Biochemist: The target is a PadR family transcriptional regulator from Alphaproteobacteria.

Target sequence: MSLSKFFILCVLQDRPLHGYDIAKEVERRTEGCCAPREGTIYPVLKQFAEGGYVTYESKIVSGRERKTYAITDKGREAFRVGLGEWMKMTKTLEGCVPMLAQRR

Starting binder: SEEEEEEIKKEIKELRALLKEQKRRKRVFEKAVKEFEAMENPSEEIVALIKILKVNIPAFPMVIRILKRKIKELEAA

Structure prediction before any mutation:
């Protein structure tokens, strides 16, 4: 699972959000490091909806469609698996730190 | 039931250990980036490691928040 997909599911753990608010929350929590663009986030959300990882409700607000996305149980399971993979990877990265520092 | 309560207590203990580990690892990553970025002519391997560490650092607060929330939910049950 890519980090962008992981962060989107992570943000949706808290509550349902509009797509724009998902992007803002990912940017805020990552302090700008992972700032998904509009052209990146909506294709991911479409994929998640088609795969059953999120659902959404559509409403028309000021003549524009506005979708509120909510994570499903399938999405929570995918996040749990991705979290485990992330923890294994970061443990391995931690092991590299002392080796390179010692070889100054 | 008592069996269910004991399983919840065990899960809370495991989550608290995992939370402590994530906080510790975040500090290790942050310290490493600071030290490596202070190097005047780092090797290609160190430059690559800095980049990978920096990309993953922002995930720690998000993960820590999720673990804290799950512990809180189990304690309220």
């Amino acid at each position: 699972m890519s980090l962008s997909k992981f962060f989107i599911l992570c943000v949706l753990q808290d509550r349902p959000l509009h797509g724009y608010d998902i992007a803002k929350e990912v940017e805020r929590r990552t302090e700008g490091c992972c700032a998904p663009r509009e052209g990146t986030i909506y294709p991911v959300l479409k994929q998640f909806a088609e795969g059953g990882y999120v659902t959404y409700e559509s409403k028309i607000v000021s003549g524009r469609e506005r979708k509120t996305y909510a994570i499903t149980d399938k999405g929570r399971e995918a996040f749990r698996v991705g979290l485990g993979e992330w923890m294994k990877m970061t443990k391995t990265l931690e092991g590299c730190v002392p080796m390179l520092a010692q070889r100054r | 039931s008592e069996e269910e309560e004991e399983e919840i207590k065990k899960e809370i203990k495991e989550l608290r250990a995992l939370l402590k580990e994530q906080k510790r690892r975040k500090r290790v990553f942050e310290k490493a980036v600071k030290e490596f970025e202070a190097m005047e002519n780092p090797s290609e391997e160190i430059v690559a490691l800095i980049k990978i560490l920096k990309v993953n650092i922002p995930a720690f607060p998000m993960v820590i928040r999720i673990l804290k929330r799950k512990i809180k939910e189990l304690e309220a049950a």

Structural biologist: All structures and binding changes here are computed predictions, not laboratory measurements.

Biochemist: The first trial makes V55I and R65A on the binder's second helix. V55 touches the target's L3, while R65 forms a salt bridge with its D14, near its positive R28 and R29. True or false: predicted binding strengthens.

Structural biologist: False; it is essentially unchanged, so the edits are dropped. I55 still touches L3, and A65 loses contact. Nearby repulsion may offset what the salt bridge offers.

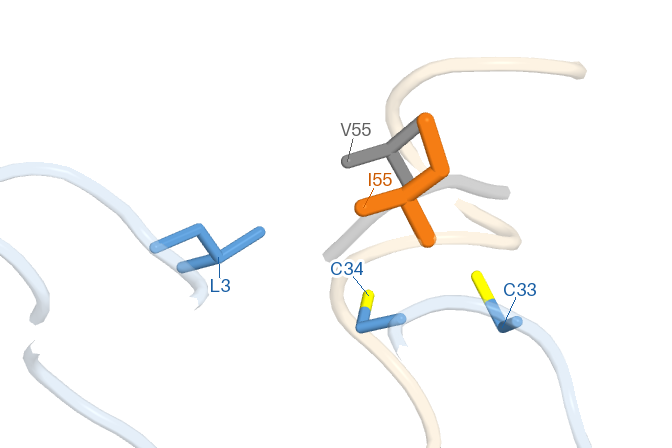
V55I beside the target's L3, C33 and C34, with the old side chain gray, the new one orange and target residues blue. Here and below, any dashes link polar atoms that lie close in one sampled model; the text counts only contacts that most of the models share.

Biochemist: Next come R25Y and R69E. R25, on the first helix, lies against the target's T90 and K91 and pairs with its E94; R69 pairs with its D14. How does predicted binding change?

Structural biologist: It erodes. Y25 keeps the packing, but both salt bridges vanish, as does the hydrogen bond from binder N56 to target W86. An acid near D14 may be unwelcome, though either edit could be responsible.

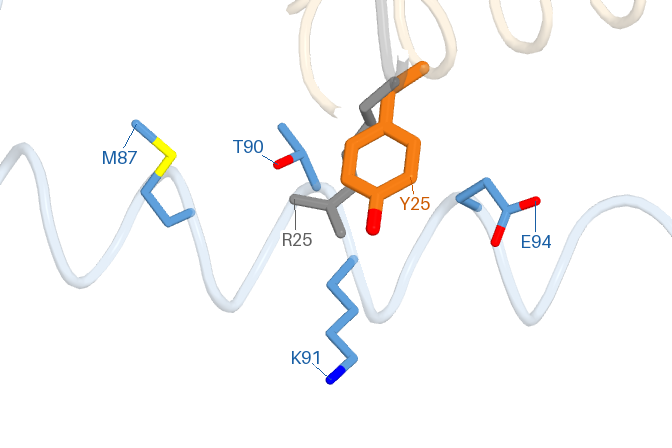
R25Y with the target's M87, T90, K91 and E94.

Biochemist: Q22 rests against the target's M87, and K72 has no lasting contact. Do Q22V and K72R leave modelled binding better or worse than the running best?

Structural biologist: Better, and both carry forward. V22 still meets M87, while binder R25 gains hydrogen bonds to target T90 and the M87 backbone. R72 stays clear of the target, so a compact, nonpolar valine beside methionine is the likelier explanation, though it isn't tested alone.

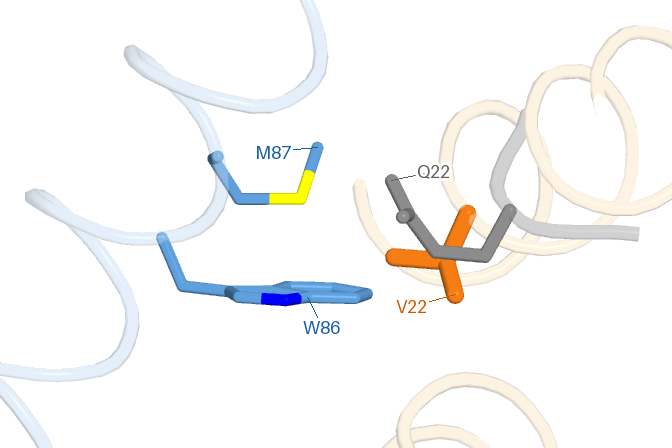
Q22V near the target's W86 and M87.

Biochemist: L18 touches the target's M87, and P58 its T30. True or false: L18W with P58L strengthens predicted binding.

Structural biologist: False; it gets weaker. W18 shifts to the target's L83 and G84, and L58 adds its C33. The bulkier side chains may seat the helices less well, or the proline may help shape the backbone.

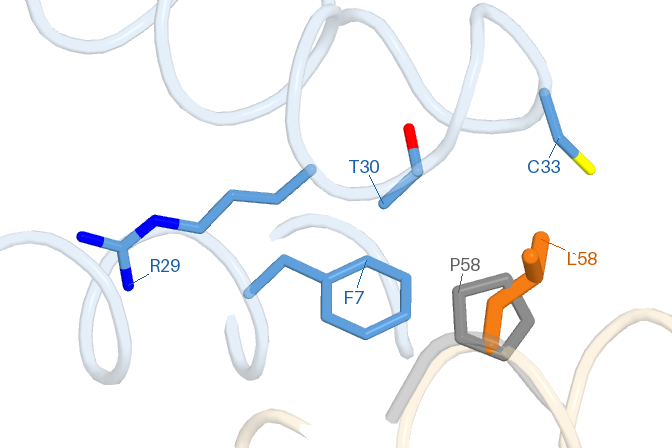
P58L among the target's F7, R29, T30 and C33.

Biochemist: L49 contacts the target's C96, and A59 sits against its F7 and W86. What are L49H and A59G expected to do to binding?

Structural biologist: Boost it, giving a new running best. H49 hydrogen-bonds to the target's L93 backbone and nestles against L93, C96 and L100. G59 only grazes the aromatic rings, and binder E45 gains a salt bridge to target R103. Histidine may provide a polar anchor and glycine a closer approach, but their effects aren't separated.

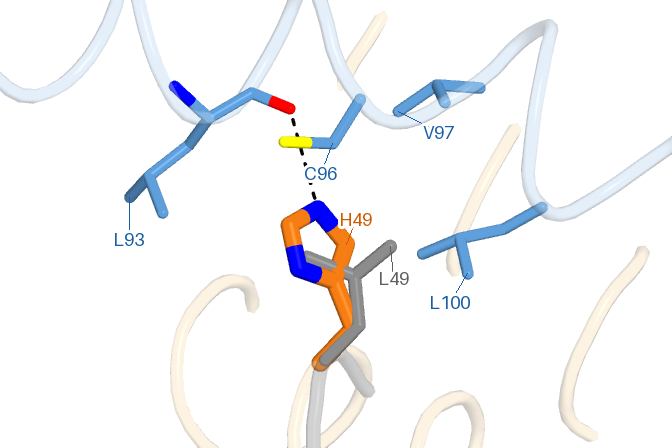
L49H with the target's L93, C96, V97 and L100.

Biochemist: K54 brushes the target's C33, and R65 pairs with its D14. With K54M and R65W, is predicted binding better or worse?

Structural biologist: Far worse. M54 loses contact, while W65 lies against the target's D14 and R29. Since the earlier design with alanine at 65 holds up, I suspect the bulky ring in a charged patch more than the lost bridge. K54M could also contribute.

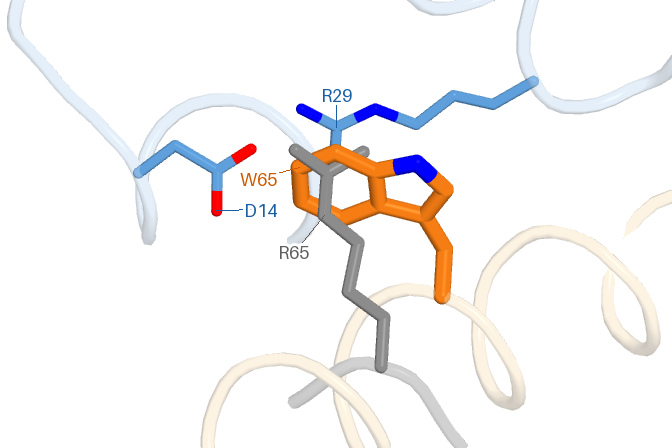
R65W beside the target's D14 and R29.

Biochemist: H49 hydrogen-bonds to the target's L93 backbone, and N56 bonds to its W86 and touches T90. True or false: H49Y with N56G strengthens modelled binding.

Structural biologist: False; it weakens. Y49 preserves the backbone bond and contacts the target's C96, V97 and L100, but G56 has no side chain to bond with W86. That loss is a plausible cause, although the larger tyrosine may also fit less well.

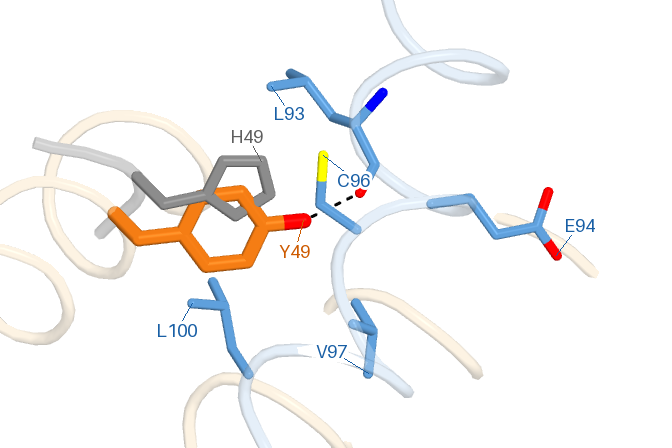
H49Y with the target's L93, E94, C96, V97 and L100.

Biochemist: R25 hydrogen-bonds to the target's M87 and T90 and pairs with its E94; R65 pairs with its D14. How do R25Q and R65N change predicted binding?

Structural biologist: They leave it as is, and aren't kept. Q25 retains only the T90 hydrogen bond, and N65 loses contact. Apparently neither salt bridge is essential.

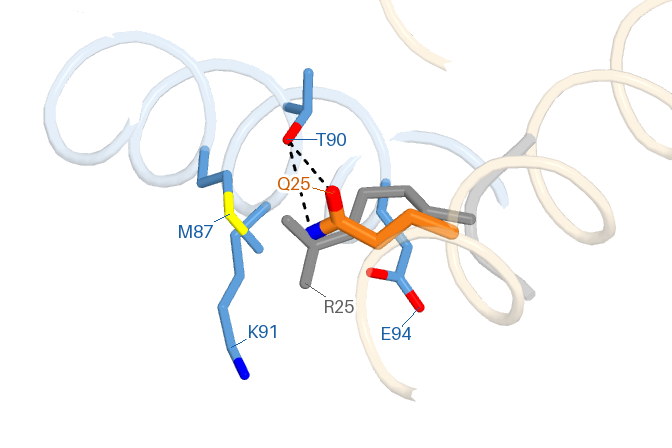
R25Q near the target's M87, T90, K91 and E94.

Biochemist: Now I46E and R65D. I46 touches the target's L100, and R65 still pairs with its D14. Is expected binding better or worse?

Structural biologist: Neither; it looks about equal. E46 keeps L100 and adds a salt bridge to target R103, while D65 makes no stable contact. Binder F36 loses target V97 and A101, so gains and losses may cancel.

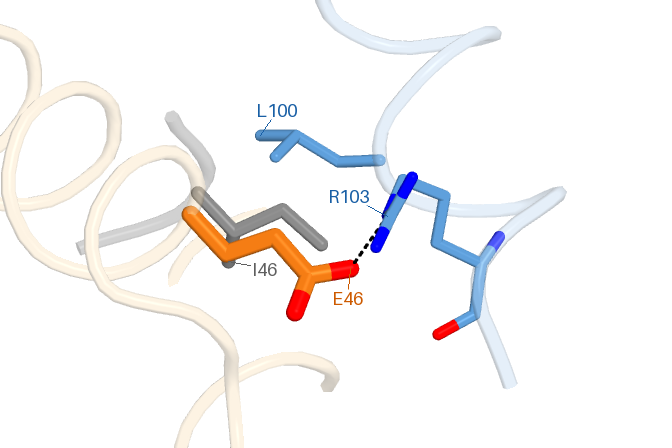
I46E beside the target's L100 and R103.

Biochemist: F60 lies against the target's W86 and T90, and I66 against its C10, Q13 and F79. True or false: F60L with I66M strengthens predicted binding.

Structural biologist: False; it gets much weaker. L60 loses T90, M66 loses Q13, and binder V55 leaves target L3 and C34. Both replacements are hydrophobic, which suggests that shape matters here: a broad ring at 60, a branched chain at 66, or both.

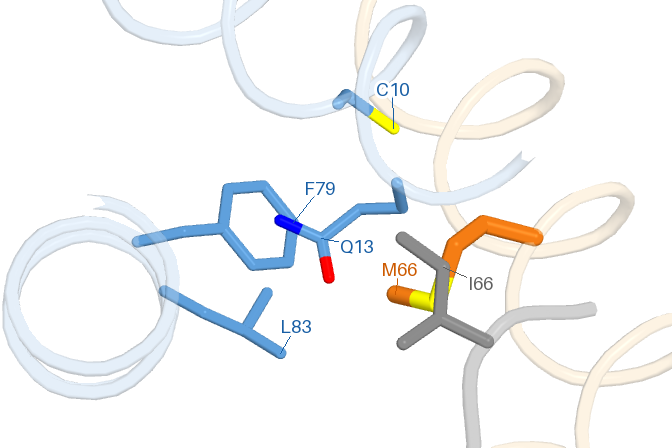
I66M among the target's C10, Q13, F79 and L83.

Biochemist: Take F60I with M62I. F60 meets the target's W86 and T90, and M62 its F7, C10 and R29. What happens to computed binding?

Structural biologist: It erodes sharply. I62 keeps methionine's partners, but I60 loses T90, and binder V55 again lets go. The same pattern with leucine and isoleucine points to a need for phenylalanine's ring, though each comes with a second edit.

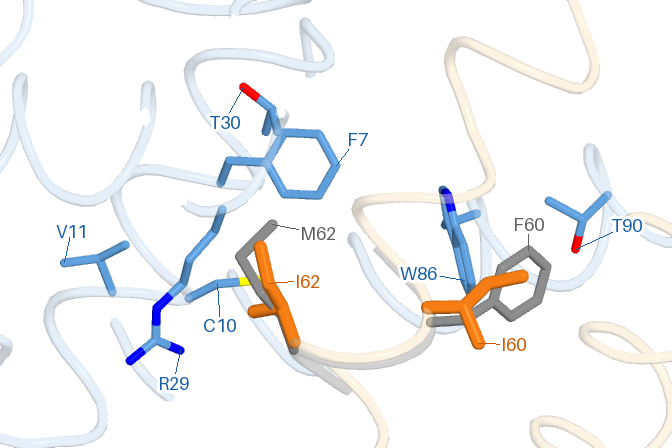
M62I and F60I with the target's F7, C10, V11, R29, T30, W86 and T90.

Biochemist: V22Q and G59A restore starting residues. V22 touches the target's M87, and G59 skims its F7 and W86. Better or worse for predicted binding?

Structural biologist: Far worse. Q22 still meets M87, but binder R25 loses its hydrogen bonds to target M87 and T90. A59 presses against both rings, and its methyl may hold the helix away. With H49 and R72 still present, this suggests that V22, G59 or both matter.

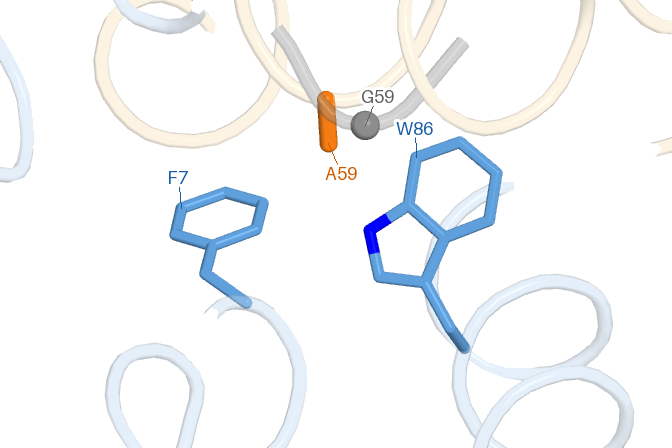
G59A against the target's F7 and W86.

Biochemist: F36 covers the target's V97, L100 and A101, while E45 touches its L100 and pairs with R103. True or false: F36I with E45N strengthens expected binding.

Structural biologist: False; it is essentially unchanged. I36 just grazes L100, and N45 loses contact. This end of the interface seems forgiving.

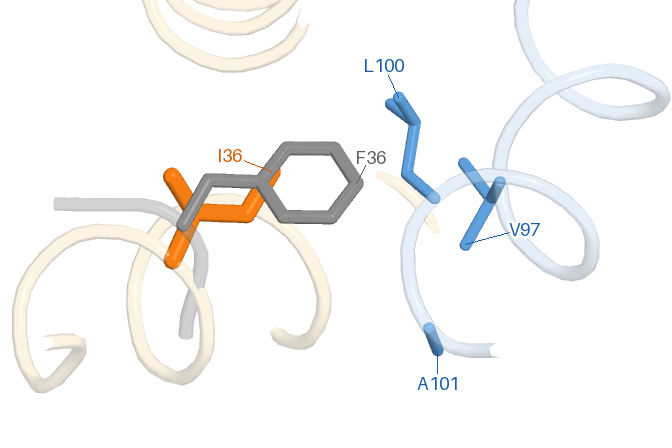
F36I near the target's V97, L100 and A101.

Biochemist: R25 bonds to the target's M87, T90 and E94, and I66 sits against its C10, Q13 and F79. How do R25K and I66N change modelled binding?

Structural biologist: They erode it. K25 keeps the hydrogen bonds but loses the salt bridge, and N66 loses C10. Since the design with glutamine at 25 also does without that bridge, the likelier problem is a polar amide beside the target's nonpolar C10 and F79.

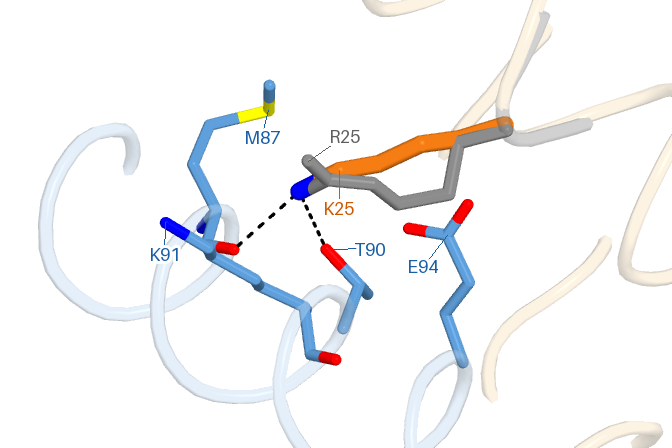
R25K with the target's M87, T90, K91 and E94.

Biochemist: E21 sits near the like charge of the target's E94, while R24 pairs with it. Do E21M and R24V leave predicted binding better or worse?

Structural biologist: Neither; it looks about equal. M21 reaches the target's M87, and V24 loses contact. Removing a repulsion and an attraction together may balance out.

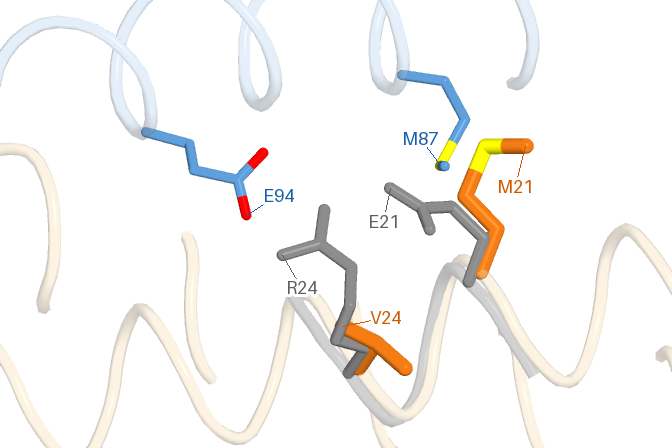
E21M and R24V near the target's M87 and E94.

Biochemist: V55 contacts the target's L3 and C34, and L67 brushes its L83. True or false: V55F with L67V strengthens computed binding.

Structural biologist: False; it hardly moves. F55 keeps only C34, and V67 falls out of reach. As with isoleucine earlier, extra bulk at 55 seems to be tolerated without helping.

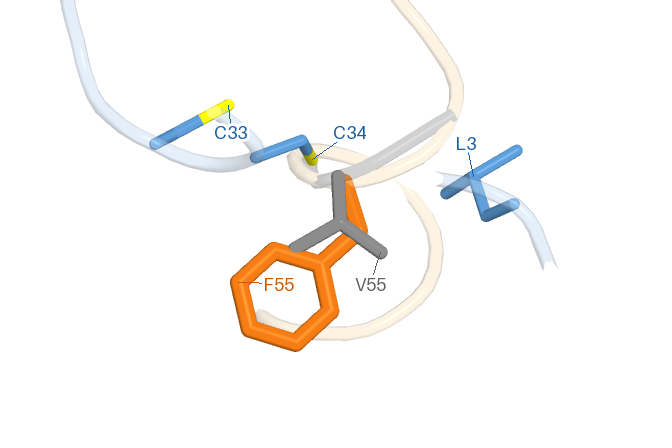
V55F beside the target's L3, C33 and C34.

Biochemist: R24 pairs with the target's E94, and E45 pairs with its R103 and touches L100. What do R24K and E45K do to predicted binding?

Structural biologist: They leave it as is. Both salt bridges disappear, and K45 only skims L100. Even a reversed charge passes, suggesting that these pairs contribute little.

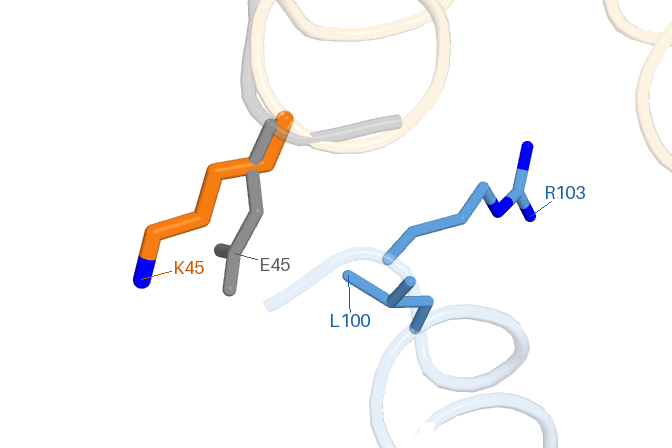
E45K near the target's L100 and R103.

Biochemist: Which design comes out best overall?

Structural biologist: The one carrying Q22V, L49H, A59G and K72R. It is predicted to bind far better than the start, with a confidently modelled interface.

Final sequence: SEEEEEEIKKEIKELRALLKEVKRRKRVFEKAVKEFEAMENPSEEIVAHIKILKVNIPGFPMVIRILKRKIRELEAA

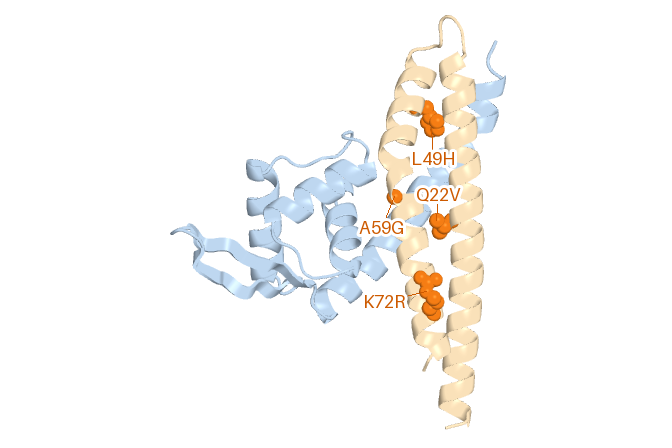
The final complex, with the target pale blue, the binder pale orange and side chains that differ from the start as orange spheres.

Biochemist: What does this target want from a binder?

Structural biologist: The predictions favor a close, largely nonpolar fit, with the caveat that every edit comes paired. On the binder, that means aromatic F60 against target W86 and T90, branched I66 against target C10 and F79, compact V22 beside target M87, and tiny G59 facing target F7 and W86. They also favor hydrogen bonds from binder H49 to the target's L93 backbone and from binder N56 to its W86.

Binder positions 24, 36, 45, 46 and 55 look adaptable, and the salt bridges from 24, 25, 45 and 65 look dispensable, though R69's to target D14 may matter. The predictions argue against aliphatic replacements for F60, a polar residue at 66, tryptophan at 65, added bulk at 18 and 58 together, and a return to glutamine at 22 with alanine at 59.